The site on this BON domain-containing protein from Streptomycetaceae posed a mixed chemical problem. Its largely helical surface interleaved arginines and acidic residues with a tyrosine and small alanines, so a binder had to accommodate both signs of charge while covering scattered nonpolar patches.

The target sequence was: MTGADTTEYRVARLRERLAADPTAELGVRAEARGDGVLLTGTVPTAGCREEILRVAREELGDVPLRSDLVLADATAPDHPEDLA

The starting antibody Fv was: VH: QVQLVQSGAEVKKPGASVKVSCKASGYTFNYPAINWMRQAPGQGLEWMGWILRRSGLTKYADKFQGRVTFTLDTSISTAYMELSRLRSDDTAVYYCAREHFYSPHLDYWGQGTLVTVSS VL: DVVMTQSPLSLPVTLGQPASISCRSSQSLLFSGGIYLLHWYLQKPGQSPQLLIYKASNRASGVPDRFSGSGSGTDFTLKISRVEAEDVGVYYCMQSLELPLTFGQGTKLEIK

Computed backbone of the complex, before any changes:
Amino acid sequence: MTGADTTEYRVARLRERLAADPTAELGVRAEARGDGVLLTGTVPTAGCREEILRVAREELGDVPLRSDLVLADATAPDHPEDLA
Amino acid sequence: QVQLVQSGAEVKKPGASVKVSCKASGYTFNYPAINWMRQAPGQGLEWMGWILRRSGLTKYADKFQGRVTFTLDTSISTAYMELSRLRSDDTAVYYCAREHFYSPHLDYWGQGTLVTVSS
Amino acid sequence: DVVMTQSPLSLPVTLGQPASISCRSSQSLLFSGGIYLLHWYLQKPGQSPQLLIYKASNRASGVPDRFSGSGSGTDFTLKISRVEAEDVGVYYCMQSLELPLTFGQGTKLEIK
């Protein structure tokens, strides 16, 4: 077993967790890039983006993390759904 | 009540194979991985590897690479471990355990399956 | 591989007295932000292992508060403030920072 195996394991676990989360069904992907991880995809709200980032940091620890998560329809009106 | 229920004890001859089942219940089958461990009589715990629930990807400890295979049947929430070319020092209790969703620790274990390898 | 070393390997204790088990790793188990991927399990006689403590200091659900975990870096301790008869068994530490997952040798706790 090597350090690369451990990194692969953490990325694989992250992918499993993201796939299990309904908000991650929007096609959010995690990819190993160099010594770090890149998140890509489109998410519906800033709250969803923050949750995905929290999950990724929780799983990856100090592994460098870059986020290219884009808000879908950034001009859409805010709704009180976040309060329920 | 999370449960992992394993198949019953087995007696095998050297050179044979064994397949142990581990049926999960009491939780949404979305936890990342099932791990397999073994414990020889009077000895400590040894990790054999894991299988990811969704992708089916496996990782085996180097000691078992080439002799062990993990599989899943998601339709019945069951994991399997098959160990081939058995020898007497494979006599052990074999355990499955669930990885916790939020971190890689083993929160629930099966009851264990004794595999005895003797001539 | 990360080597996990427990001491003592045999721990006779008088009922009602405290007990302490040490676990030392061959490398730091620091994950990030003060989080250590070190876990404790109890295997009672004739049973499978059960989780006691995860991430060094967090009690698993249903575990009595007489159990506590502490430590950092490479040195970790499980304490039982007042040993009860149901605490008999073998205690294992495990690390999940690196593959392969590795366990300590076990500490057999017995009532003397």
């Amino acid at each position: 077993m090597t350090g690369a195996d451990t990194t692969e394991y953490r990325v694989a676990r992250l992918r499993e967790r993201l796939a299990a989360d309904p908000t991650a069904e929007l096609g959010v992907r995690a990819e190993a890039r160099g010594d770090g991880v890149l998140l890509t995809g489109t998410v519906p709200t800033a709250g969803c983006r923050e949750e995905i980032l929290r999950v990724a940091r929780e799983e990856l620890g100090d592994v460098p993390l870059r986020s290219d998560l884009v808000l879908a329809d950034a001009t859409a009106p805010d709704h009180p759904e976040d309060l329920a | 009540q999370v449960q992992l229920v394993q198949s019953g004890a087995e007696v095998k001859k050297p050179g044979a194979s064994v397949k142990v089942s581990c049926k999960a219940s009491g939780y949404t089958f979305n936890y990342p991985a099932i791990n397999w461990m073994r414990q020889a009589p009077g000895q400590g715990l040894e990790w054999m590897g894991w299988i990811l629930r969704r992708s089916g990807l496996t990782k085996y400890a180097d000691k078992f690479q080439g002799r062990v295979t993990f599989t899943l049947d998601t339709s019945i929430s069951t994991a399997y471990m098959e160990l081939s070319r058995l020898r007497s020092d494979d006599t052990a209790v074999y355990y499955c355990a669930r990885e916790h969703f939020y971190s890689p620790h083993l929160d629930y274990w099966g009851q264990g399956t004794l595999v005895t390898v003797s001539s | 591989d990360v080597v996990m070393t427990q001491s003592p390997l045999s721990l006779p204790v008088t009922l009602g007295q405290p007990a302490s088990i040490s676990c030392r790793s061959s490398q730091s188990l620091l994950f990030s932000g003060g989080i250590y991927l070190l876990h404790w399990y109890l295997q009672k006689p004739g049973q499978s292992p059960q989780l006691l403590i995860y991430k060094a200091s967090n009690r698993a659900s249903g575990v009595p508060d007489r159990f506590s975990g502490s430590g950092s870096g490479t040195d970790f301790t499980l304490k039982i403030s007042r040993v009860e008869a149901e605490d008999v068994g073998v205690y294992y530490c495990m690390q999940s920072l690196e593959l392969p997952l590795t366990f300590g040798q076990g500490t057999k706790l017995e009532i003397k």

Heavy- and light-chain residues are prefixed H: and L:, target residues have no prefix, and numbering is sequential along each chain. All structures and binding effects were computed, and none was checked by experiment.

In round 1, with H:S103D + L:L97Q in place, the target was predicted to be engaged far better than by the starting design. In CDR-H3, H:Asp103 only grazed Arg13, as the serine had. In CDR-L3, L:Gln97 lost the leucine's backbone hydrogen bond to Arg10 and merely brushed Thr6, while H:Arg53 gained a backbone bond to Glu16. These contacts did not explain so large a gain. Both swaps were carried forward.

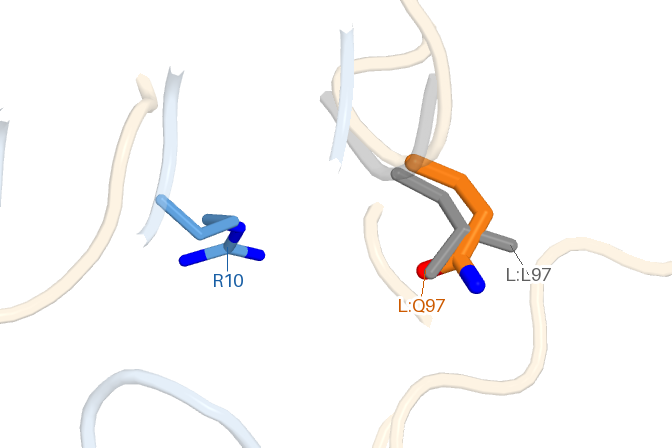
L:L97Q is shown near Arg10, with the old side chain gray, the new one orange and the target blue. Throughout, dashed lines are the polar contacts of just the one model drawn; some don't hold up in repeat predictions, and the text doesn't count them.

With L:F31L, the round 2 binder likely ranked below the running best. L:Phe31 in CDR-L1 had rested against Arg10, Leu60 and Gly61, whereas leucine reached only Gly61. New hydrogen bonds from L:Gln97 to Arg10 apparently did not make up for the ring in this design.

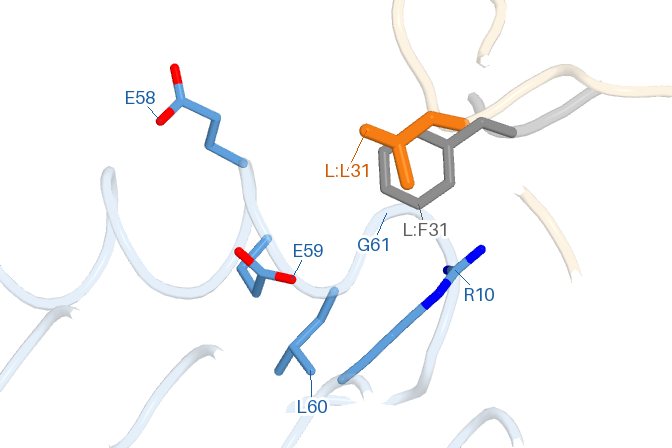
L:F31L is shown with Arg10 and Glu58 through Gly61.

Given H:L52F + H:R53I in round 3, the model expected improved binding. In CDR-H2, H:Leu52 had covered Ala12 and Glu16, and phenylalanine added Tyr9 and Arg13, plausibly because its broad face could span successive helical turns. H:Ile53 lost the backbone bond to Glu16 and made no lasting contact. Neither swap was tested alone, and both joined the running best.

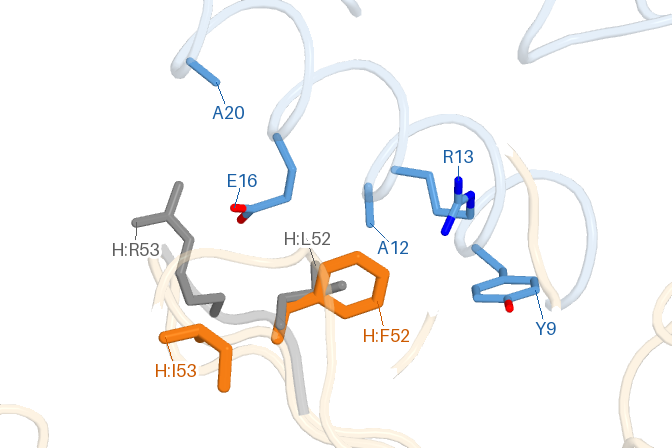
H:L52F + H:R53I is shown with Tyr9, Ala12, Arg13, Glu16 and Ala20.

Round 4, H:D103S, was a predicted improvement on the running best. Both residues only skimmed Arg13, so the contacts offered no reason, although an aspartate without a firm partner may be costly to shield from water. The restored serine was kept.

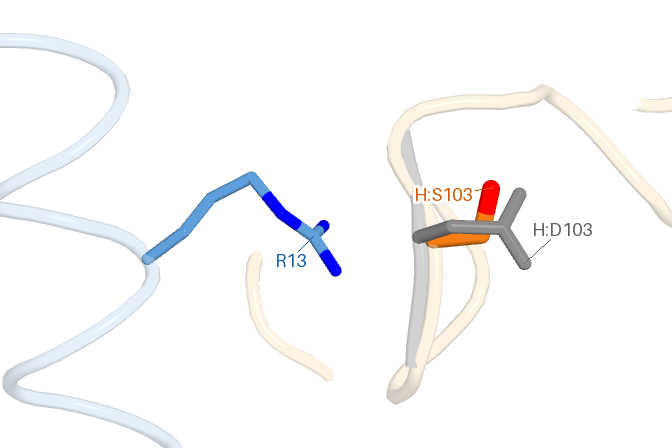
H:D103S is shown beside Arg13.

With H:L57I + L:L99Y in place in round 5, modelled engagement was worse than for the running best. L:Leu99 had packed against Met1, Asp5 and Tyr9. Tyrosine added a hydrogen bond to Tyr9 but gave up the other two, and H:Trp47, H:Lys59 and H:Asp62 also lost Met1, suggesting that the ring displaced the target's N-terminus. H:Ile57 lost a faint contact with Ala12.

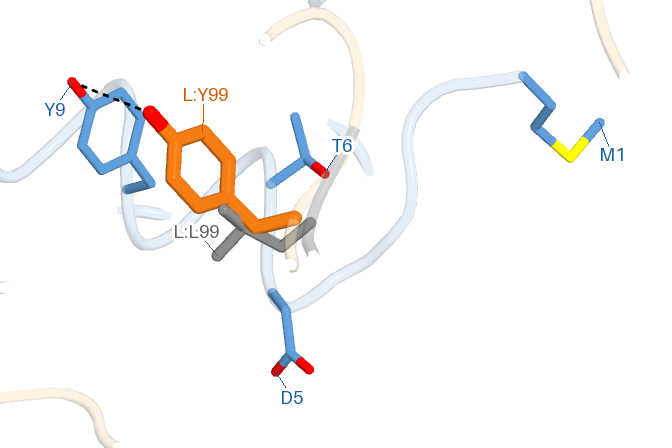
L:L99Y is shown with Met1, Asp5, Thr6 and Tyr9.

With L:F31L + L:Q97L, the round 6 binder likely ranked alongside the running best, which was retained. L:Phe31 had by now spread over Arg10 and Glu58 through Gly61, with a backbone bond to Asp62, and leucine again touched only Gly61. L:Leu97 kept the backbone bond to Arg10 but lost the side-chain one. The contacts did not explain why these losses were tolerated when L:F31L alone had hurt earlier.

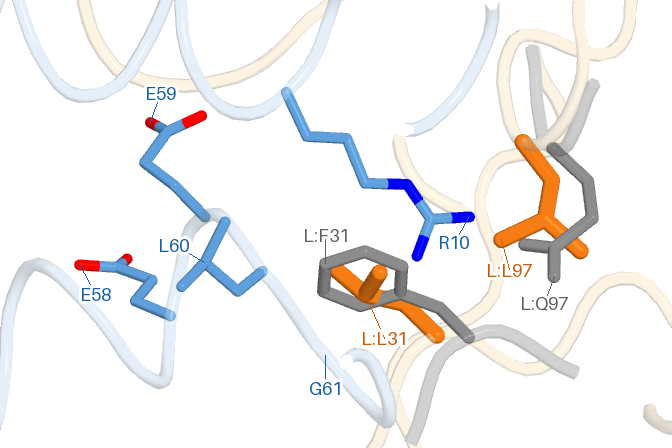
L:F31L + L:Q97L is shown with Arg10 and Glu58 through Gly61.

Given H:P32L + L:L99V in round 7, expected binding was about unaltered, and neither swap was kept. In CDR-H1, H:Leu32 added packing against Arg13 and a backbone bond to Glu16. L:Val99 held Asp5, Thr6 and Tyr9 but released Met1, as did H:Trp47, H:Lys59 and H:Asp62. Gains along the helix may have offset losses at the terminus.

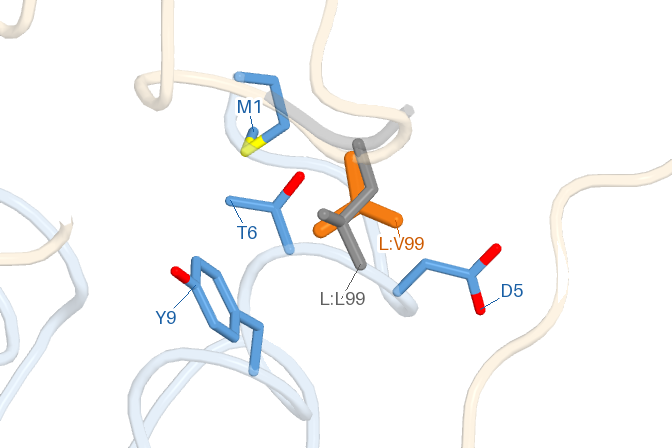
L:L99V is shown with Met1, Asp5, Thr6 and Tyr9.

Round 8, H:F52V + H:Y102D, was a large predicted regression from the running best. H:Val52 retained only Glu16, losing Tyr9, Ala12 and Arg13. H:Asp102 traded the tyrosine's packing against Arg17 for a salt bridge and a backbone bond. The new charge pair seemingly could not repay the lost aromatic surface, though the cost could not be divided between the swaps.

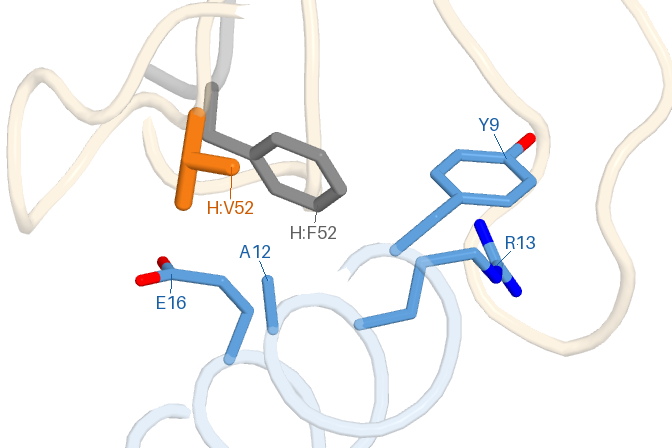
H:F52V is shown with Tyr9, Ala12, Arg13 and Glu16.

With H:Y102W + H:S103Q in place in round 9, predicted engagement was far worse than for the running best. H:Trp102 still lay against Arg17 and added a backbone bond, while H:Gln103 remained marginal to Arg13. Elsewhere, H:Lys59 lost its salt bridge to Glu8 and L:Gln97 a hydrogen bond to Arg10. Extra bulk in CDR-H3 may have shifted the fit, but the local contacts did not account for the drop.

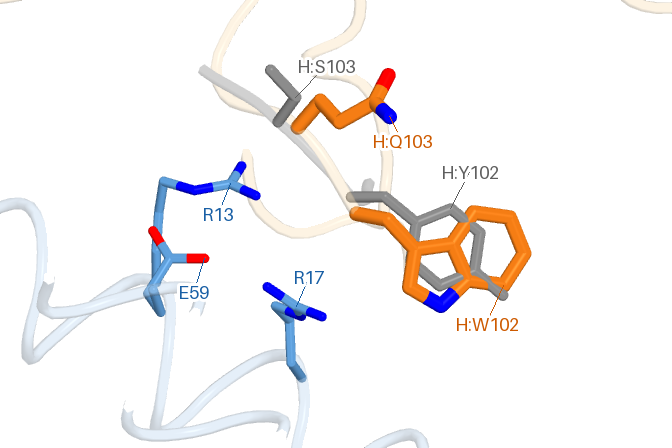
H:Y102W + H:S103Q is shown with Arg13, Arg17 and Glu59.

With H:F52I + H:R54H, the round 10 binder likely ranked below the running best. H:Ile52 covered Ala12 and Glu16 but missed Tyr9 and Arg13, much like the original leucine. H:His54 still touched Glu16 and bonded to it through the backbone, but lost the arginine's salt bridge and its contact with Ala19. Either reduced coverage or weaker charge pairing could have been responsible.

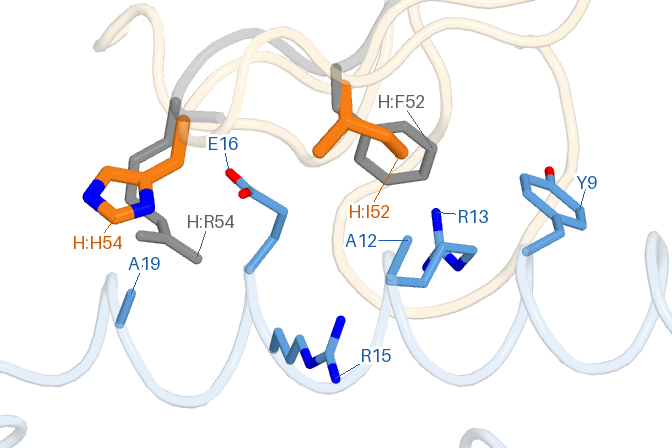
H:F52I + H:R54H is shown with Tyr9, Ala12, Arg13, Glu16 and Ala19.

Given H:L57S + H:E99Y in round 11, the model expected greatly diminished binding. H:Leu57 had hardly reached Ala12, whereas H:Glu99 in CDR-H3 had packed against Tyr9, hydrogen-bonded to it and formed a salt bridge with Arg13. The variant could not be placed reliably, so its contacts were unknown. Replacing the acid with a bulky neutral ring seemed the likelier cause, though it was not isolated.

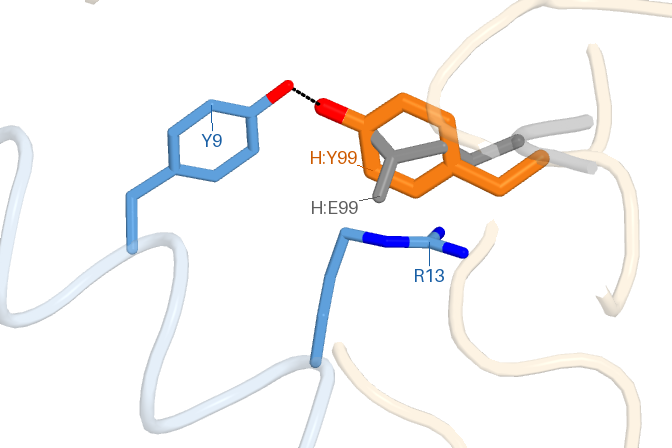
H:E99Y is shown with Tyr9 and Arg13.

Round 12, H:H100N, brought no clear predicted change from the running best and was not kept. Both residues bonded to Arg13 through the backbone, which probably made the side chain less important. H:Ser103 gained a backbone bond to Arg13, while H:Tyr102 slipped off Arg17.

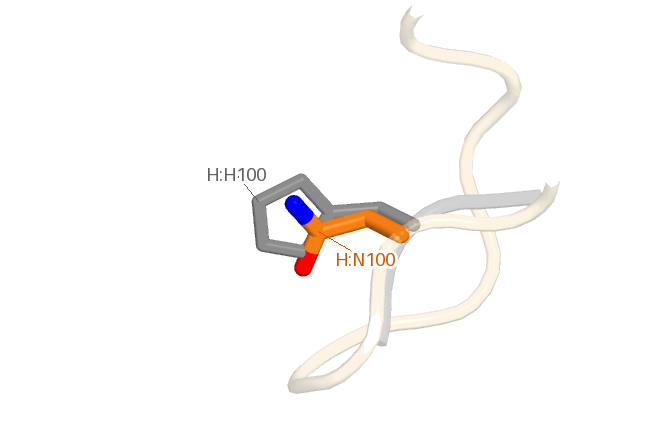
H:H100N is shown with no target residue near enough to draw.

With L:Q97W + L:L99Q in place in round 13, the target was engaged worse in the model than by the running best. L:Trp97 exchanged the hydrogen bonds to Arg10 for glancing contacts. L:Gln99 kept Tyr9 but lost Met1, Asp5 and the backbone bond to Thr6, and H:Trp47 and H:Lys59 also let go of Met1. A polar amide was plausibly a poorer neighbour for methionine than leucine, although either swap could have contributed.

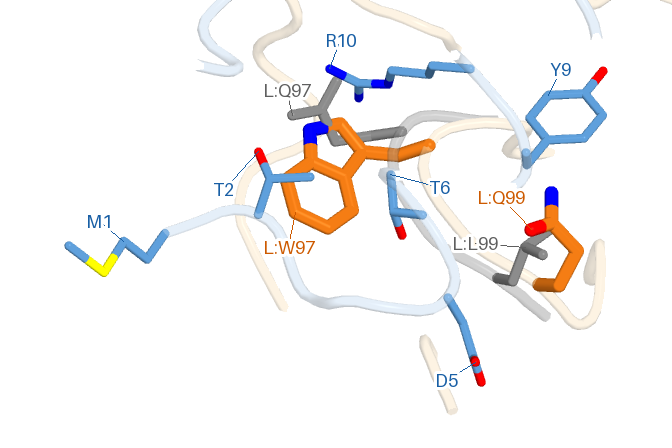
L:Q97W + L:L99Q is shown with Met1, Asp5, Thr6, Tyr9 and Arg10.

With L:F31H, the round 14 binder likely ranked level with the running best, so phenylalanine stayed. Histidine kept the packing against Arg10 and Gly61 and hydrogen-bonded to the backbones of Glu58, Glu59 and Gly61. The smaller, polar ring appeared to recover through hydrogen bonds what it surrendered in coverage.

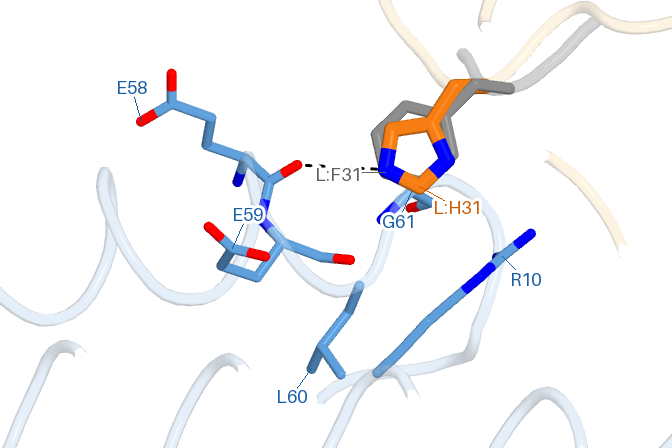
L:F31H is shown with Arg10 and Glu58 through Gly61.

Given L:Q97R in round 15, expected binding was essentially unaltered, and glutamine stayed. Arginine preserved the backbone bond to Arg10 and formed a salt bridge with the target's Asp62. It also lost the side-chain bond and put a positive charge beside Arg10, which may have cancelled the benefit.

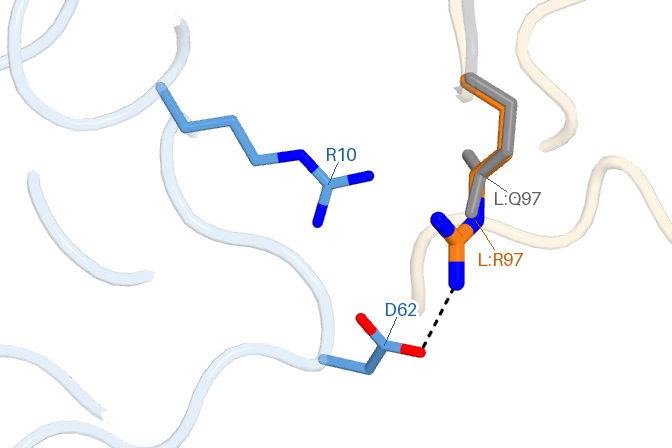
L:Q97R is shown with the target's Arg10 and Asp62.

Round 16, H:E99I, was a large computed regression from the running best, and no trustworthy complex emerged. Isoleucine could offer neither a hydrogen bond to Tyr9 nor a countercharge to Arg13. This single swap supported the inference that losing H:Glu99 had been enough to cause the drop in round 11.

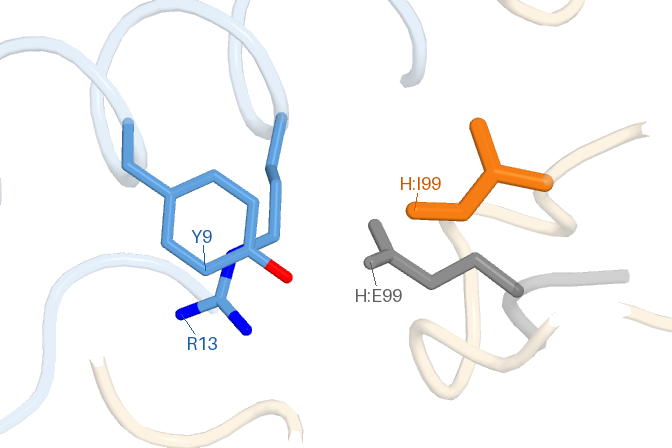
H:E99I is shown with Tyr9 and Arg13.

With H:F52Y + L:S96D in place in round 17, predicted engagement was far worse than for the running best. H:Phe52 had covered Tyr9, Ala12, Arg13 and Glu16, and L:Ser96 had just brushed Tyr9. The new arrangement was too uncertain to read. Burying an unpartnered hydroxyl or carboxylate could have been costly, but neither swap could be singled out.

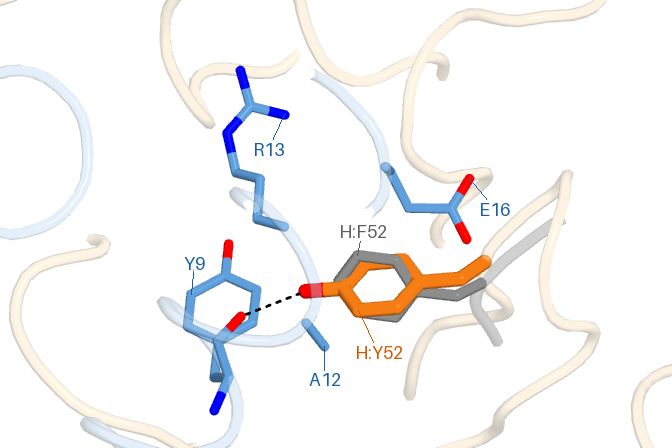
H:F52Y is shown with Tyr9, Ala12, Arg13 and Glu16.

The overall best was the round 4 design, carrying H:L52F + H:R53I + L:L97Q. It had a confidently modelled interface and was predicted to bind far better than the start.

Its sequence was: VH: QVQLVQSGAEVKKPGASVKVSCKASGYTFNYPAINWMRQAPGQGLEWMGWIFIRSGLTKYADKFQGRVTFTLDTSISTAYMELSRLRSDDTAVYYCAREHFYSPHLDYWGQGTLVTVSS VL: DVVMTQSPLSLPVTLGQPASISCRSSQSLLFSGGIYLLHWYLQKPGQSPQLLIYKASNRASGVPDRFSGSGSGTDFTLKISRVEAEDVGVYYCMQSQELPLTFGQGTKLEIK

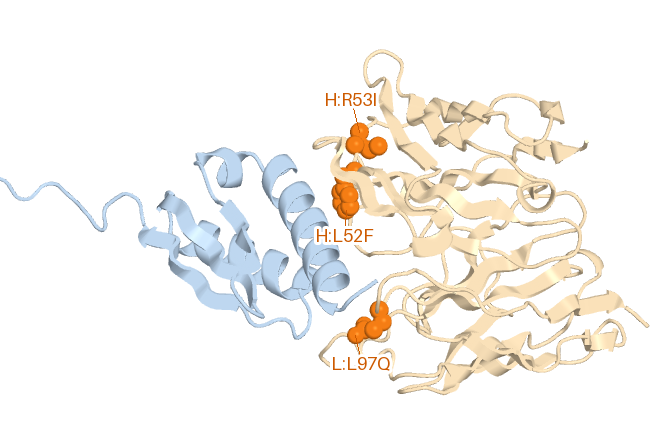
The final complex is shown with the target pale blue, the binder pale orange and the side chains changed by H:L52F + H:R53I + L:L97Q as orange spheres.

Taken together, the predictions favored a binder centred on Tyr9 and Arg13, with acidic H:Glu99 pairing with both and the nonpolar ring of H:Phe52 lying along their helix. Around that core, the preferred design placed positive H:Arg54 against Glu16 and H:Lys59 against Asp5 and Glu8, aromatic H:Phe101 and H:Tyr102 against Arg17, and medium-sized, nonpolar L:Leu99 against Met1. Serine was favored over aspartate at H:103. Phenylalanine and histidine served about equally at L:31, where leucine was less dependable, while H:100 accepted asparagine and L:97 accepted arginine.

The predictions argued most directly against replacing H:Glu99 with a hydrophobic residue. On the weaker evidence of paired swaps, they also disfavored shrinking or hydroxylating H:Phe52, enlarging H:102 and H:103 together, and putting a bulky or polar side chain at L:99.